Eighteen Ways to Touch a Toxin: Side Chains at a Nanobody Interface

The target is a BrnT family toxin from Rhizobium, and the binder is a nanobody; both are numbered straight along the chains shown.

Target sequence: MKIGGFDWDNGNWPKCGKHGLSKSQIESIFDGDVRVLDDSSDRDEEHRYRGIGKDGDDRYTFIVFCLRRKNRLTLLRPVSARYMHAKEVRHLEQQKA

Starting nanobody: QVQLQESGGGLVQAGGSLRLSCAASGRTDGLQSMGWFRKAPGKEREFVAAILKLLGRIYYADSVKGRFAFSRDNAKNTVYLQMNSLKPEDTAVYYCVASNYFNLRPPRESTYKYWGQGTQVTVSS

This is the structural model for those sequences.
């Protein structure tokens, strides 16, 4: 299975950017490490994953995304993204270094 | 927590093959990546190969591409490293690694929270 890129259409954009992140900032989150917060059961294409990652400017983000399969390719479909608030970041940093 | 059990190391002549296995147990349902690092004497730990669970994408270090083959069974709790055409420079302790983190590029050492105890691979000339 190979990644064919990101899946953007009117169903998730500009909605995914409503908290101020651009497509390129959202995509950059996946160039780094994303901690997945919940179990995945990918029985269907709309299973949503919640994650914590960082954008290209090293800012912590919450991101929701799913995977779509098209023509032997898997596309990453962002659903929502936002920057974490300062108190959320402090809590995250305190839990386990 | 997650425990990793490695097997398959040993002594082999140059040009030979070995197959490493790593079984994960414990709270494995949150794992997003499993893979292998190695440490040779006097060198830093080096990435060898890993899989990203969500994507099924396998990454290899350039030094092992074409010689090593990474695989996972259908249970997704065991990974294998088939090492072919072994060279003396492949001599190292091989560590199985696992992480709850996901990304689209080869994971860095700091990505991995869980490490096995390591298995020695020695390649004689």
């Amino acid at each position: 299975m190979k990644i064919g890129g990101f899946d953007w259409d009117n169903g998730n954009w500009p909605k995914c950017g409503k908290h101020g992140l651009s497509k390129s900032q959202i995509e950059s989150i996946f160039d780094g490490d994303v901690r997945v917060l919940d179990d995945s059961s990918d029985r269907d294409e709309e299973h949503r994953y919640r994650g914590i990652g960082k954008d290209g400017d090293d800012r912590y983000t919450f991101i929701v995304f799913c995977l779509r399969r098209k023509n032997r390719l898997t596309l990453l479909r962002p659903v929502s993204a936002r920057y974490m608030h300062a108190k959320e970041v402090r809590h995250l940093e305190q839990q386990k270094a | 927590q997650v425990q990793l059990q490695e097997s398959g190391g040993g002594l082999v002549q140059a040009g030979g093959s070995l197959r490493l296995s790593c079984a994960a147990s414990g709270r494995t349902d949150g794992l997003q990546s499993m893979g292998w690092f190695r440490k040779a004497p006097g060198k830093e730990r080096e990435f060898v190969a890993a899989i990203l669970k969500l994507l099924g994408r396998i990454y290899y270090a350039d030094s092992v591409k074409g010689r090593f083959a990474f695989s996972r069974d259908n249970a997704k709790n065991t990974v294998y490293l088939q090492m072919n055409s072994l060279k003396p420079e492949d001599t190292a302790v091989y560590y199985c690694v696992a992480s709850n983190y996901f990304n689209l590029r080869p994971p860095r050492e700091s990505t991995y929270k869980y490490w096995g105890q390591g298995t020695q691979v020695t390649v004689s000339s």

Nothing here was tested at the bench: the structures and every effect on binding are a model's predictions.

The first round made one replacement in CDR1, aspartate 29 to histidine. The starting nanobody had no reliably predicted placement on the target, so the old residue's contacts could not be read. The binder with histidine 29 should bind the target about as avidly as the starting design, which therefore remained the reference. In the model, the histidine only grazed the target's Asp39. One light contact at the edge may simply be too little to matter.

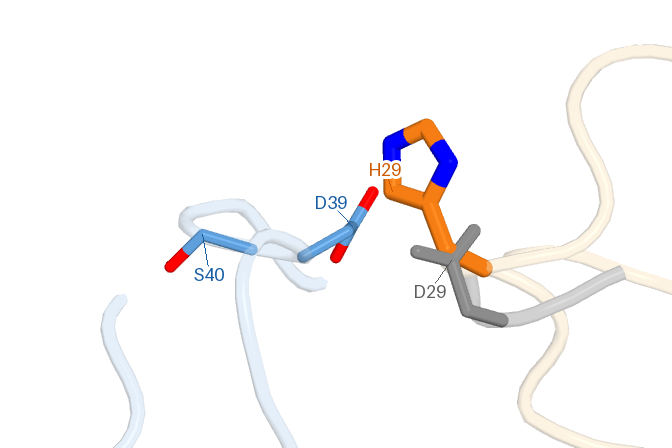
Aspartate 29 to histidine, with the old side chain in gray, the new one in orange and the target's Asp39 and Ser40 in blue. Each close-up shows one of several predicted models, with close polar atoms joined by dashes; the text follows the consensus of the predictions, so the two can differ.

The second round combined four replacements: glutamine 32 to asparagine in CDR1, leucine 55 to phenylalanine in CDR2, and tyrosine 101 to aspartate and phenylalanine 102 to leucine in CDR3. The reference still had no trustworthy placement to show what the old residues touched. Put simply, the four together were predicted to make the binder stick to the target less tightly, and the reference stayed put. The new version had no dependable placement either, so the contacts cannot explain the drop or say which replacement caused it.

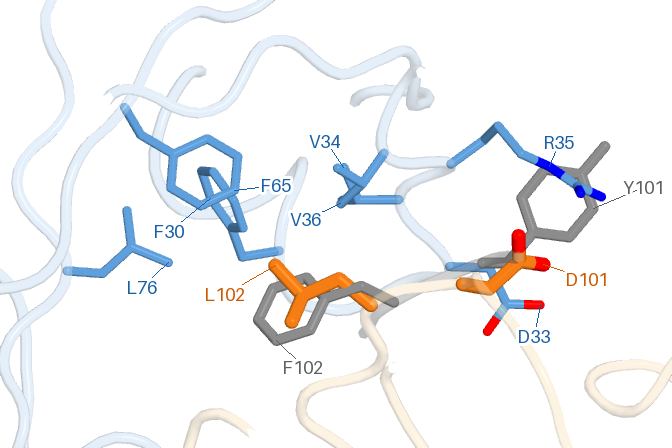
Tyrosine 101 to aspartate and phenylalanine 102 to leucine, near the target's Phe30, Asp33, Val34, Arg35, Val36, Phe65 and Leu76.

Next came asparagine 103 to serine, in CDR3, again with no readable contacts for the old residue. Scored against the reference, the serine variant's predicted binding was judged better, and it became the new reference. Serine 103 now formed a hydrogen bond with the target's Asp33. A small polar side chain is a natural partner for a carboxylate, which probably helped.

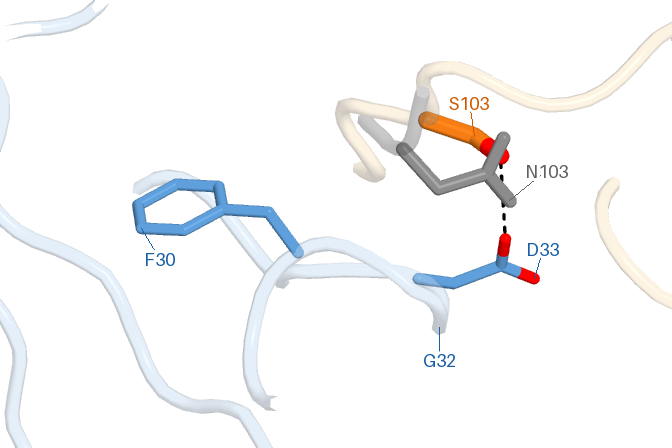
Asparagine 103 to serine, near the target's Phe30, Gly32 and Asp33.

The fourth round changed three CDR3 residues: asparagine 100 to leucine, phenylalanine 102 to leucine, and serine 103 back to asparagine. In the reference, asparagine 100 shared a backbone-to-backbone hydrogen bond with the target's Val36. Phenylalanine 102 lay against Phe30, Phe65 and Leu76 and had a similar backbone bond with Val34, while serine 103 bonded to Asp33. Together, the three replacements were predicted to make the binder more potent, and all three were carried forward.

The modelled binder shifted on the target. Leucine 100 lightly met Val34, Arg35 and Val36. Leucine 102 settled against Phe30, Val36 and Phe65 and kept its backbone bond, and asparagine 103 kept the bond to Asp33 while also resting on Gly32. Elsewhere, leucine 55 reached Thr74, leucine 104 gained a backbone-to-backbone bond with Phe30, and aspartate 29 came near Asp39, a pairing of like charges. Trading a polar side chain for a greasy one beside two valines may have helped, but the three changes cannot be separated.

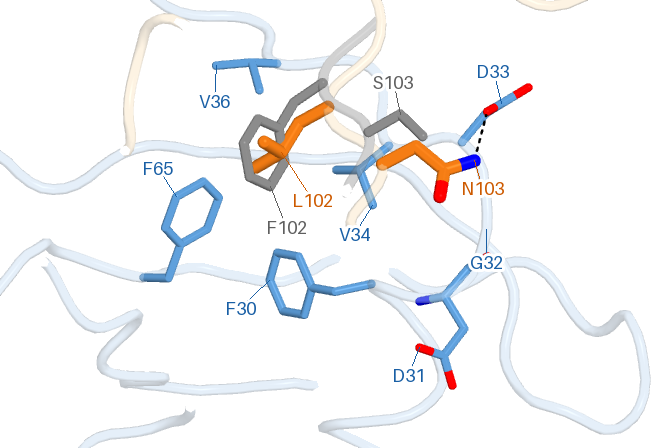
Phenylalanine 102 to leucine and serine 103 to asparagine, near the target's Phe30, Asp31, Gly32, Asp33, Val34, Val36 and Phe65.

The fifth round replaced aspartate 29 with glycine, glutamine 32 with leucine, leucine 55 with histidine and asparagine 103 with histidine. Aspartate 29 had been sitting near Asp39, glutamine 32 against Val36, leucine 55 against Thr74 and Leu76, and asparagine 103 on Gly32 with its bond to Asp33. The binder with all four should bind the target far less avidly than the reference, which was kept. The model could no longer place it dependably. Putting a more polar histidine where leucine 55 had met Leu76 may have contributed, but the four are not separable.

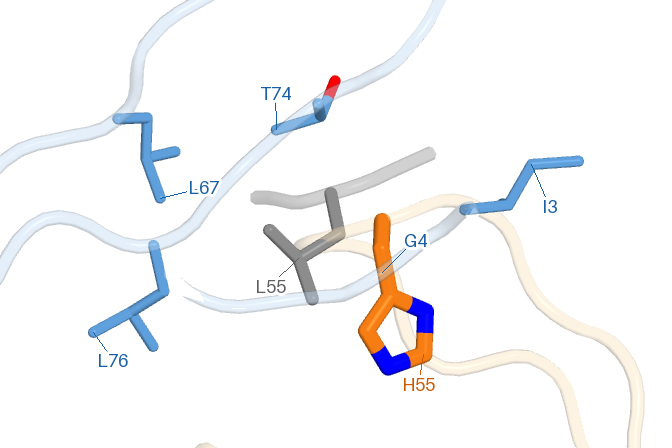
Leucine 55 to histidine, near the target's Ile3, Gly4, Leu67, Thr74 and Leu76.

Round six brought leucine 31 to isoleucine, tyrosine 59 to arginine, tyrosine 101 to arginine and threonine 111 to asparagine. Residues 31 and 59 had no lasting contact with the target. Tyrosine 101 lay along Asp33, Val34 and Arg35, and threonine 111 had a hydrogen bond to Asp33. In the prediction, this set made the binder stick to the target much less tightly, so none of it was kept. Again no dependable placement survived. Losing the aromatic ring at 101, and putting a positive charge near the target's Arg35, is a plausible part of the cause, though not an isolated one.

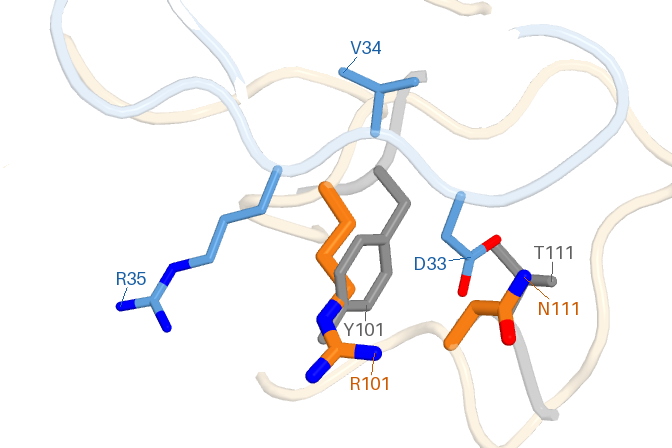
Tyrosine 101 to arginine and threonine 111 to asparagine, near the target's Asp33, Val34 and Arg35.

The seventh round was a single CDR2 replacement, lysine 53 to isoleucine. The lysine had no lasting contact with the target. Scored against the reference, the isoleucine variant's predicted binding was judged better, and isoleucine 53 was carried forward. It made no lasting contact either, so the modelled interface does not explain the gain.

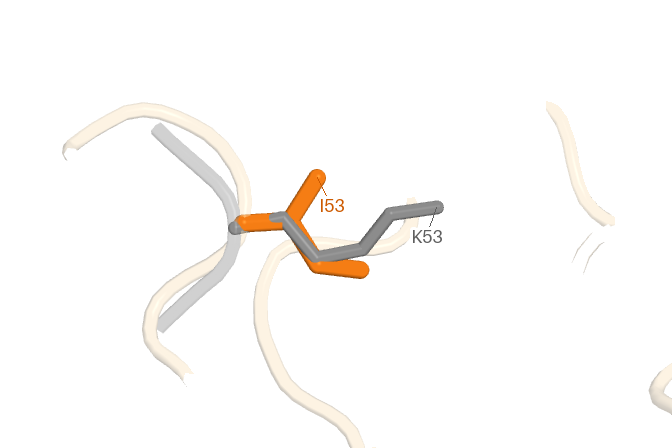
Lysine 53 to isoleucine, with no target residue close enough to be drawn.

Round eight turned glycine 56, also in CDR2 and also without a lasting contact, into aspartate. This replacement was predicted to leave the binder about as potent as the reference, which did not change. Aspartate 56 found no steady partner, which fits the flat result.

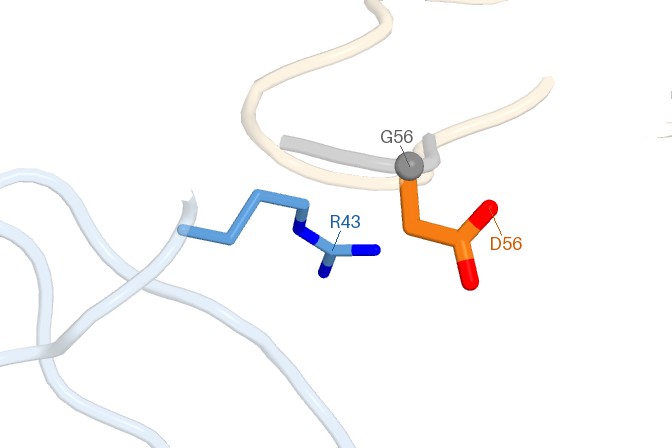
Glycine 56 to aspartate, near the target's Arg43.

The ninth round tested leucine 102 to arginine. The leucine lay against Phe30, Val36 and Phe65 of the target, with its backbone bonded to that of Val34. The binder with arginine 102 should bind the target far less avidly than the reference, and it was dropped. The model lost any dependable placement. The likely reason is that a charged side chain is a poor match for such a hydrophobic patch, and here no other change shares the blame.

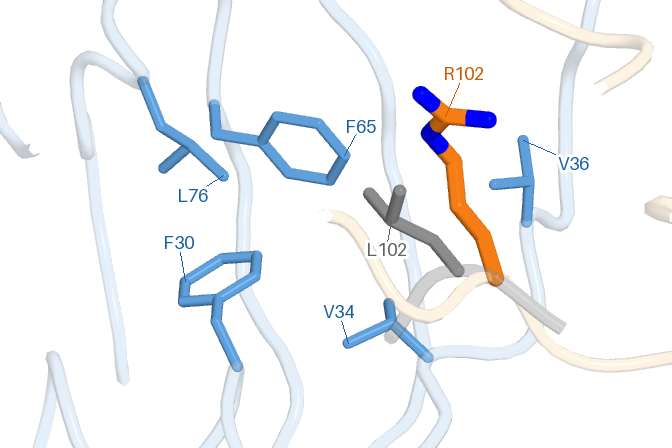
Leucine 102 to arginine, near the target's Phe30, Val34, Val36, Phe65 and Leu76.

Round ten combined aspartate 29 to asparagine, glycine 56 to tryptophan and threonine 111 to arginine. Aspartate 29 sat near the like-charged Asp39, glycine 56 touched nothing steadily, and threonine 111 only brushed Asp33. Put simply, the trio was predicted to make the binder stick to the target about as well as before, so the reference stood. Asparagine 29 now rested on Asp39 and formed backbone hydrogen bonds with Ser40, tryptophan 56 lay on Arg43, and arginine 111 still only brushed Asp33. Why these added contacts brought no predicted gain is not clear from the model.

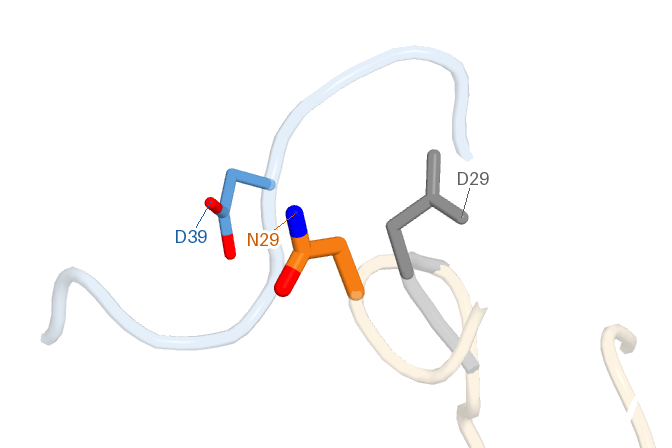
Aspartate 29 to asparagine, near the target's Asp39.

In round eleven, isoleucine 53 became alanine, asparagine 103 arginine, arginine 105 lysine and threonine 111 isoleucine. Isoleucine 53 had no steady contact; asparagine 103 rested on Gly32 and bonded to Asp33; arginine 105 lay against Asp31; threonine 111 brushed Asp33. Scored against the reference, the group's predicted binding was judged worse, and it was set aside.

Yet arginine 103 formed a salt bridge with Asp33 and a hydrogen bond to the backbone of Asp31, and stayed on Gly32. Alanine 53 gained a backbone hydrogen bond to Arg43, lysine 105 kept to Asp31, and isoleucine 111 lay against Asp33. A greasy side chain against a charged one is a weak match and may have cost something, but the contacts do not settle the matter.

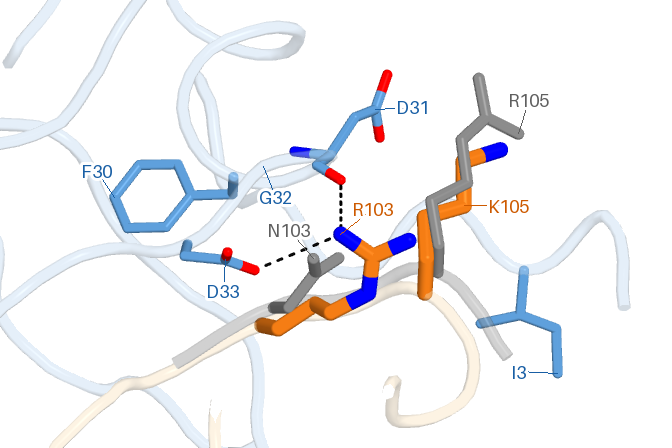
Asparagine 103 to arginine and arginine 105 to lysine, near the target's Ile3, Phe30, Asp31, Gly32 and Asp33.

Round twelve changed arginine 57 in CDR2 to tyrosine. The arginine had only light contact with Gly4, Gly5 and Thr74. The replacement was predicted to render the binder about equally potent, and the reference was retained. Tyrosine 57 lay against the target's Ile3, as did the binder's own tyrosine 59. One set of modest contacts probably stood in for another.

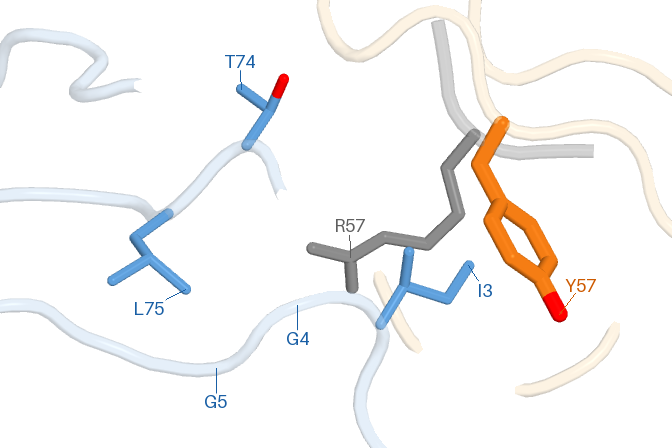
Arginine 57 to tyrosine, near the target's Ile3, Gly4, Gly5, Thr74 and Leu75.

The thirteenth round made four replacements: methionine 34 to threonine in CDR1, and proline 106 to valine, proline 107 to serine and serine 110 to glutamate in CDR3. None of the old residues held a steady contact with the target. The binder with all four should bind the target more avidly than the reference, and all four were carried forward. None of the new residues touched the target steadily either, so the contacts leave the gain unexplained and unassigned.

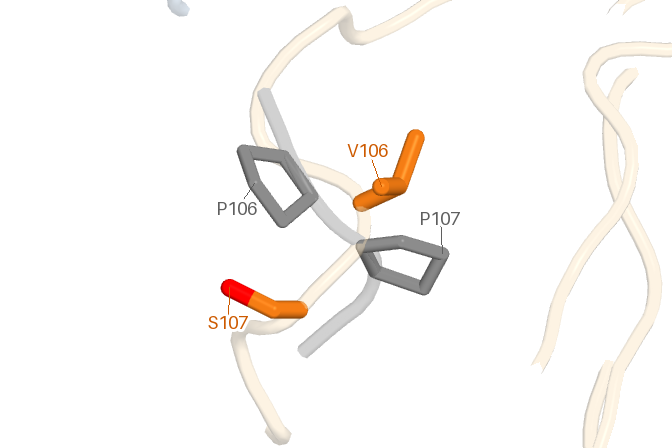
Proline 106 to valine and proline 107 to serine, with no target residue close enough to be drawn.

Round fourteen returned to glycine 56, still without a steady contact, and made it glutamine. Put simply, this was predicted to leave the binder sticking to the target much as before, and the reference held. Glutamine 56 gained no lasting contact, in keeping with that result.

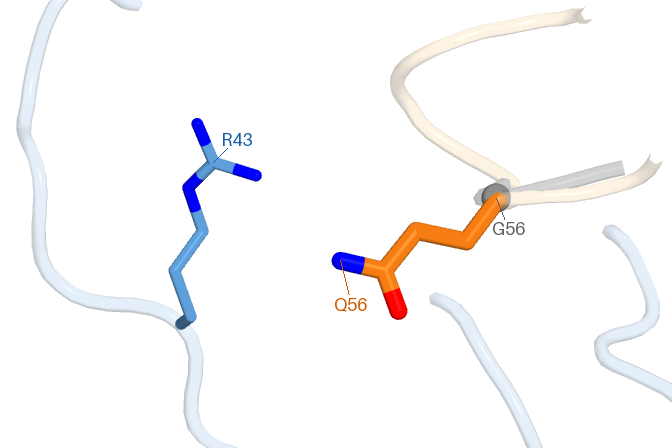
Glycine 56 to glutamine, near the target's Arg43.

Round fifteen replaced tyrosine 101, which lay along Asp33, Val34 and Arg35, with phenylalanine. Scored against the reference, the variant's predicted binding was judged roughly equivalent, so tyrosine stayed. Phenylalanine 101 met the same three residues. The two side chains differ only by a hydroxyl, so the shared ring probably does most of the work.

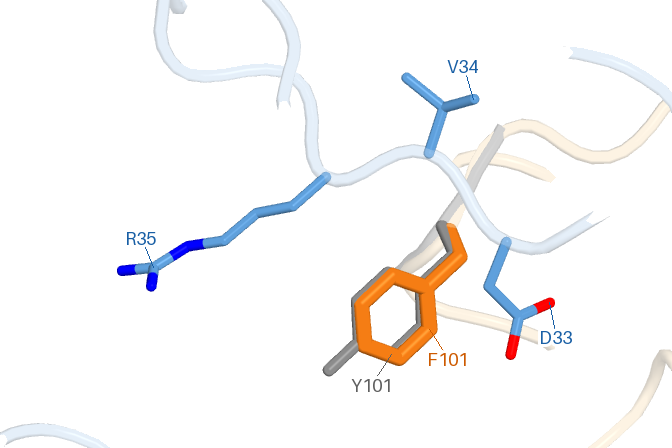
Tyrosine 101 to phenylalanine, near the target's Asp33, Val34 and Arg35.

Round sixteen changed leucine 102 to proline, at the spot facing Phe30, Val36 and Phe65. The replacement was predicted to render the binder far less potent, and it was rejected. Proline 102 kept the backbone bond with Val34 and touched Val34 and Val36, but lost Phe30 and Phe65. Glutamine 32 also let go of Val36, while arginine 105 gained a salt bridge with Asp31. Proline's smaller side chain probably cannot fill leucine's place between the two aromatic residues.

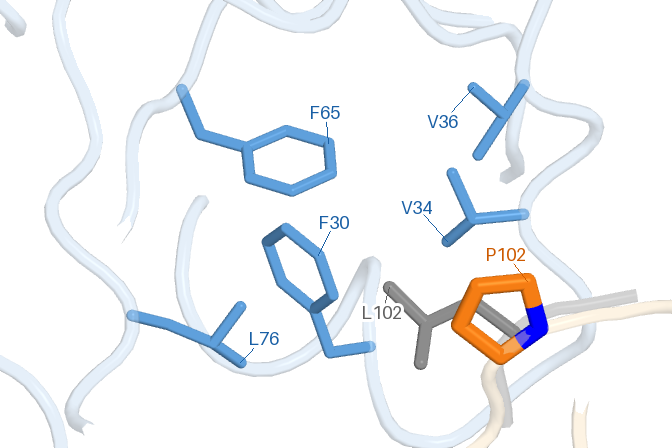
Leucine 102 to proline, near the target's Phe30, Val34, Val36, Phe65 and Leu76.

Round seventeen replaced leucine 54 in CDR2, which lay against Tyr49, Phe65 and Leu67, with tryptophan. The binder with tryptophan 54 should bind the target less avidly than the reference, so leucine was kept. The tryptophan held all three old contacts, added Val36 and Ser40, and gained a backbone hydrogen bond to Arg43. Meanwhile, the binder's glutamine 32 and leucine 102 both lost Val36. The bulky ring may have displaced these neighbors.

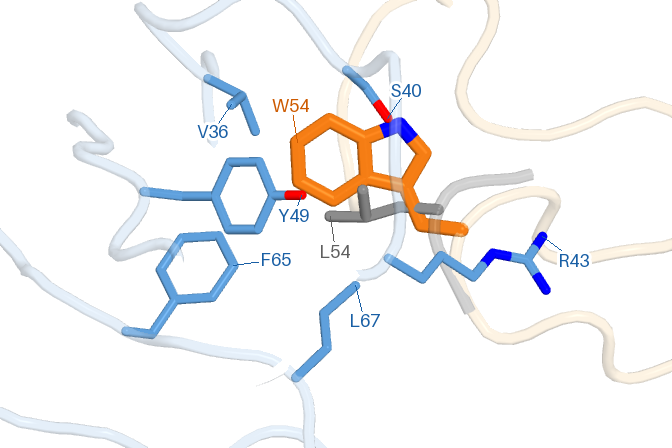
Leucine 54 to tryptophan, near the target's Val36, Ser40, Arg43, Tyr49, Phe65 and Leu67.

Round eighteen took isoleucine 53, which had no steady contact, to tyrosine. Put simply, the change was predicted to make the binder stick to the target about as tightly as before, and the reference was unchanged. Tyrosine 53 only skimmed Arg43, probably too slight a contact to count.

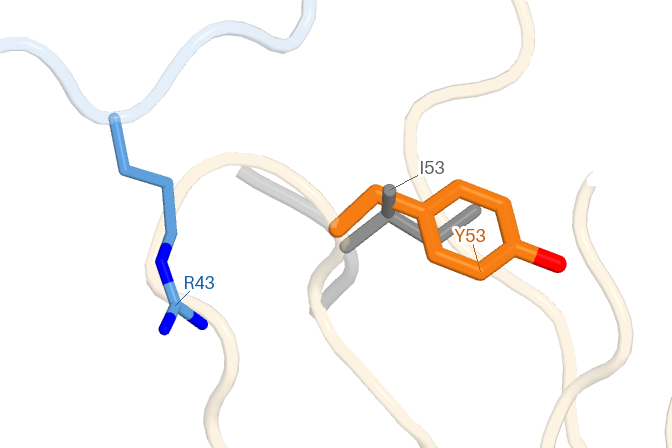
Isoleucine 53 to tyrosine, near the target's Arg43.

The overall best is therefore the reference set in round thirteen. It differs from the start by threonine 34, isoleucine 53, leucine 100, leucine 102, valine 106, serine 107 and glutamate 110, with residue 103 back to its original asparagine. It is predicted to bind far better than the starting design, and its modelled placement is now a confident one.

Best design: QVQLQESGGGLVQAGGSLRLSCAASGRTDGLQSTGWFRKAPGKEREFVAAILILLGRIYYADSVKGRFAFSRDNAKNTVYLQMNSLKPEDTAVYYCVASLYLNLRVSREETYKYWGQGTQVTVSS

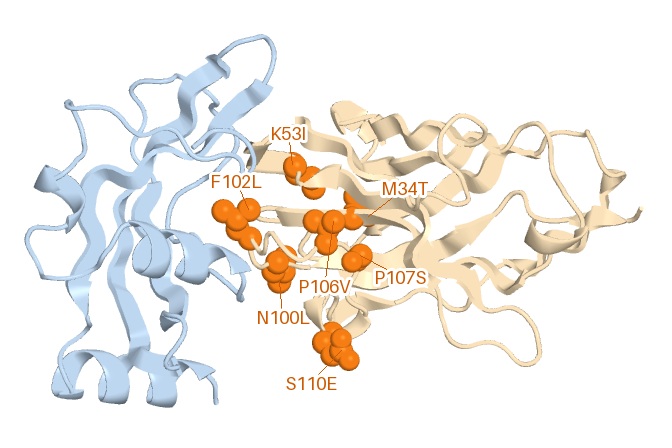
The whole complex, with the target in pale blue, the nanobody in pale orange and the side chains that differ from the start as orange spheres.

What does this target want from a binder? The predictions favor a greasy core flanked by polar contacts. Position 102 is the clearest case: leucine suits the patch formed by the target's Phe30, Val36 and Phe65, while arginine and proline, each tried alone, were both predicted to be far worse. Leucine 54 fills a neighboring hydrophobic site by Tyr49, Phe65 and Leu67, where tryptophan gained contacts but lost predicted binding. Leucines 55 and 104 extend this surface toward Leu76, with 104 also meeting Phe6 and Phe30. Position 104 was never varied, and 55 was changed only within losing groups.

Around that core, position 101 favors an aromatic ring along Asp33, Val34 and Arg35, with or without the hydroxyl; aspartate and arginine there appeared only in losing groups. Position 103 favors a small polar residue that can bond to Asp33. Both serine and asparagine served, while histidine and arginine came in groups that lost. Arginine 105 lies against Asp31, and glutamine 32 against Val36, though neither was tested alone.

Positions 56 and 57 look tolerant, and isoleucine 53 was predicted to improve on lysine, for reasons the contacts do not show. The main things to avoid are charge or lost bulk at 102 and an oversized ring at 54. More contacts did not reliably mean stronger predicted binding.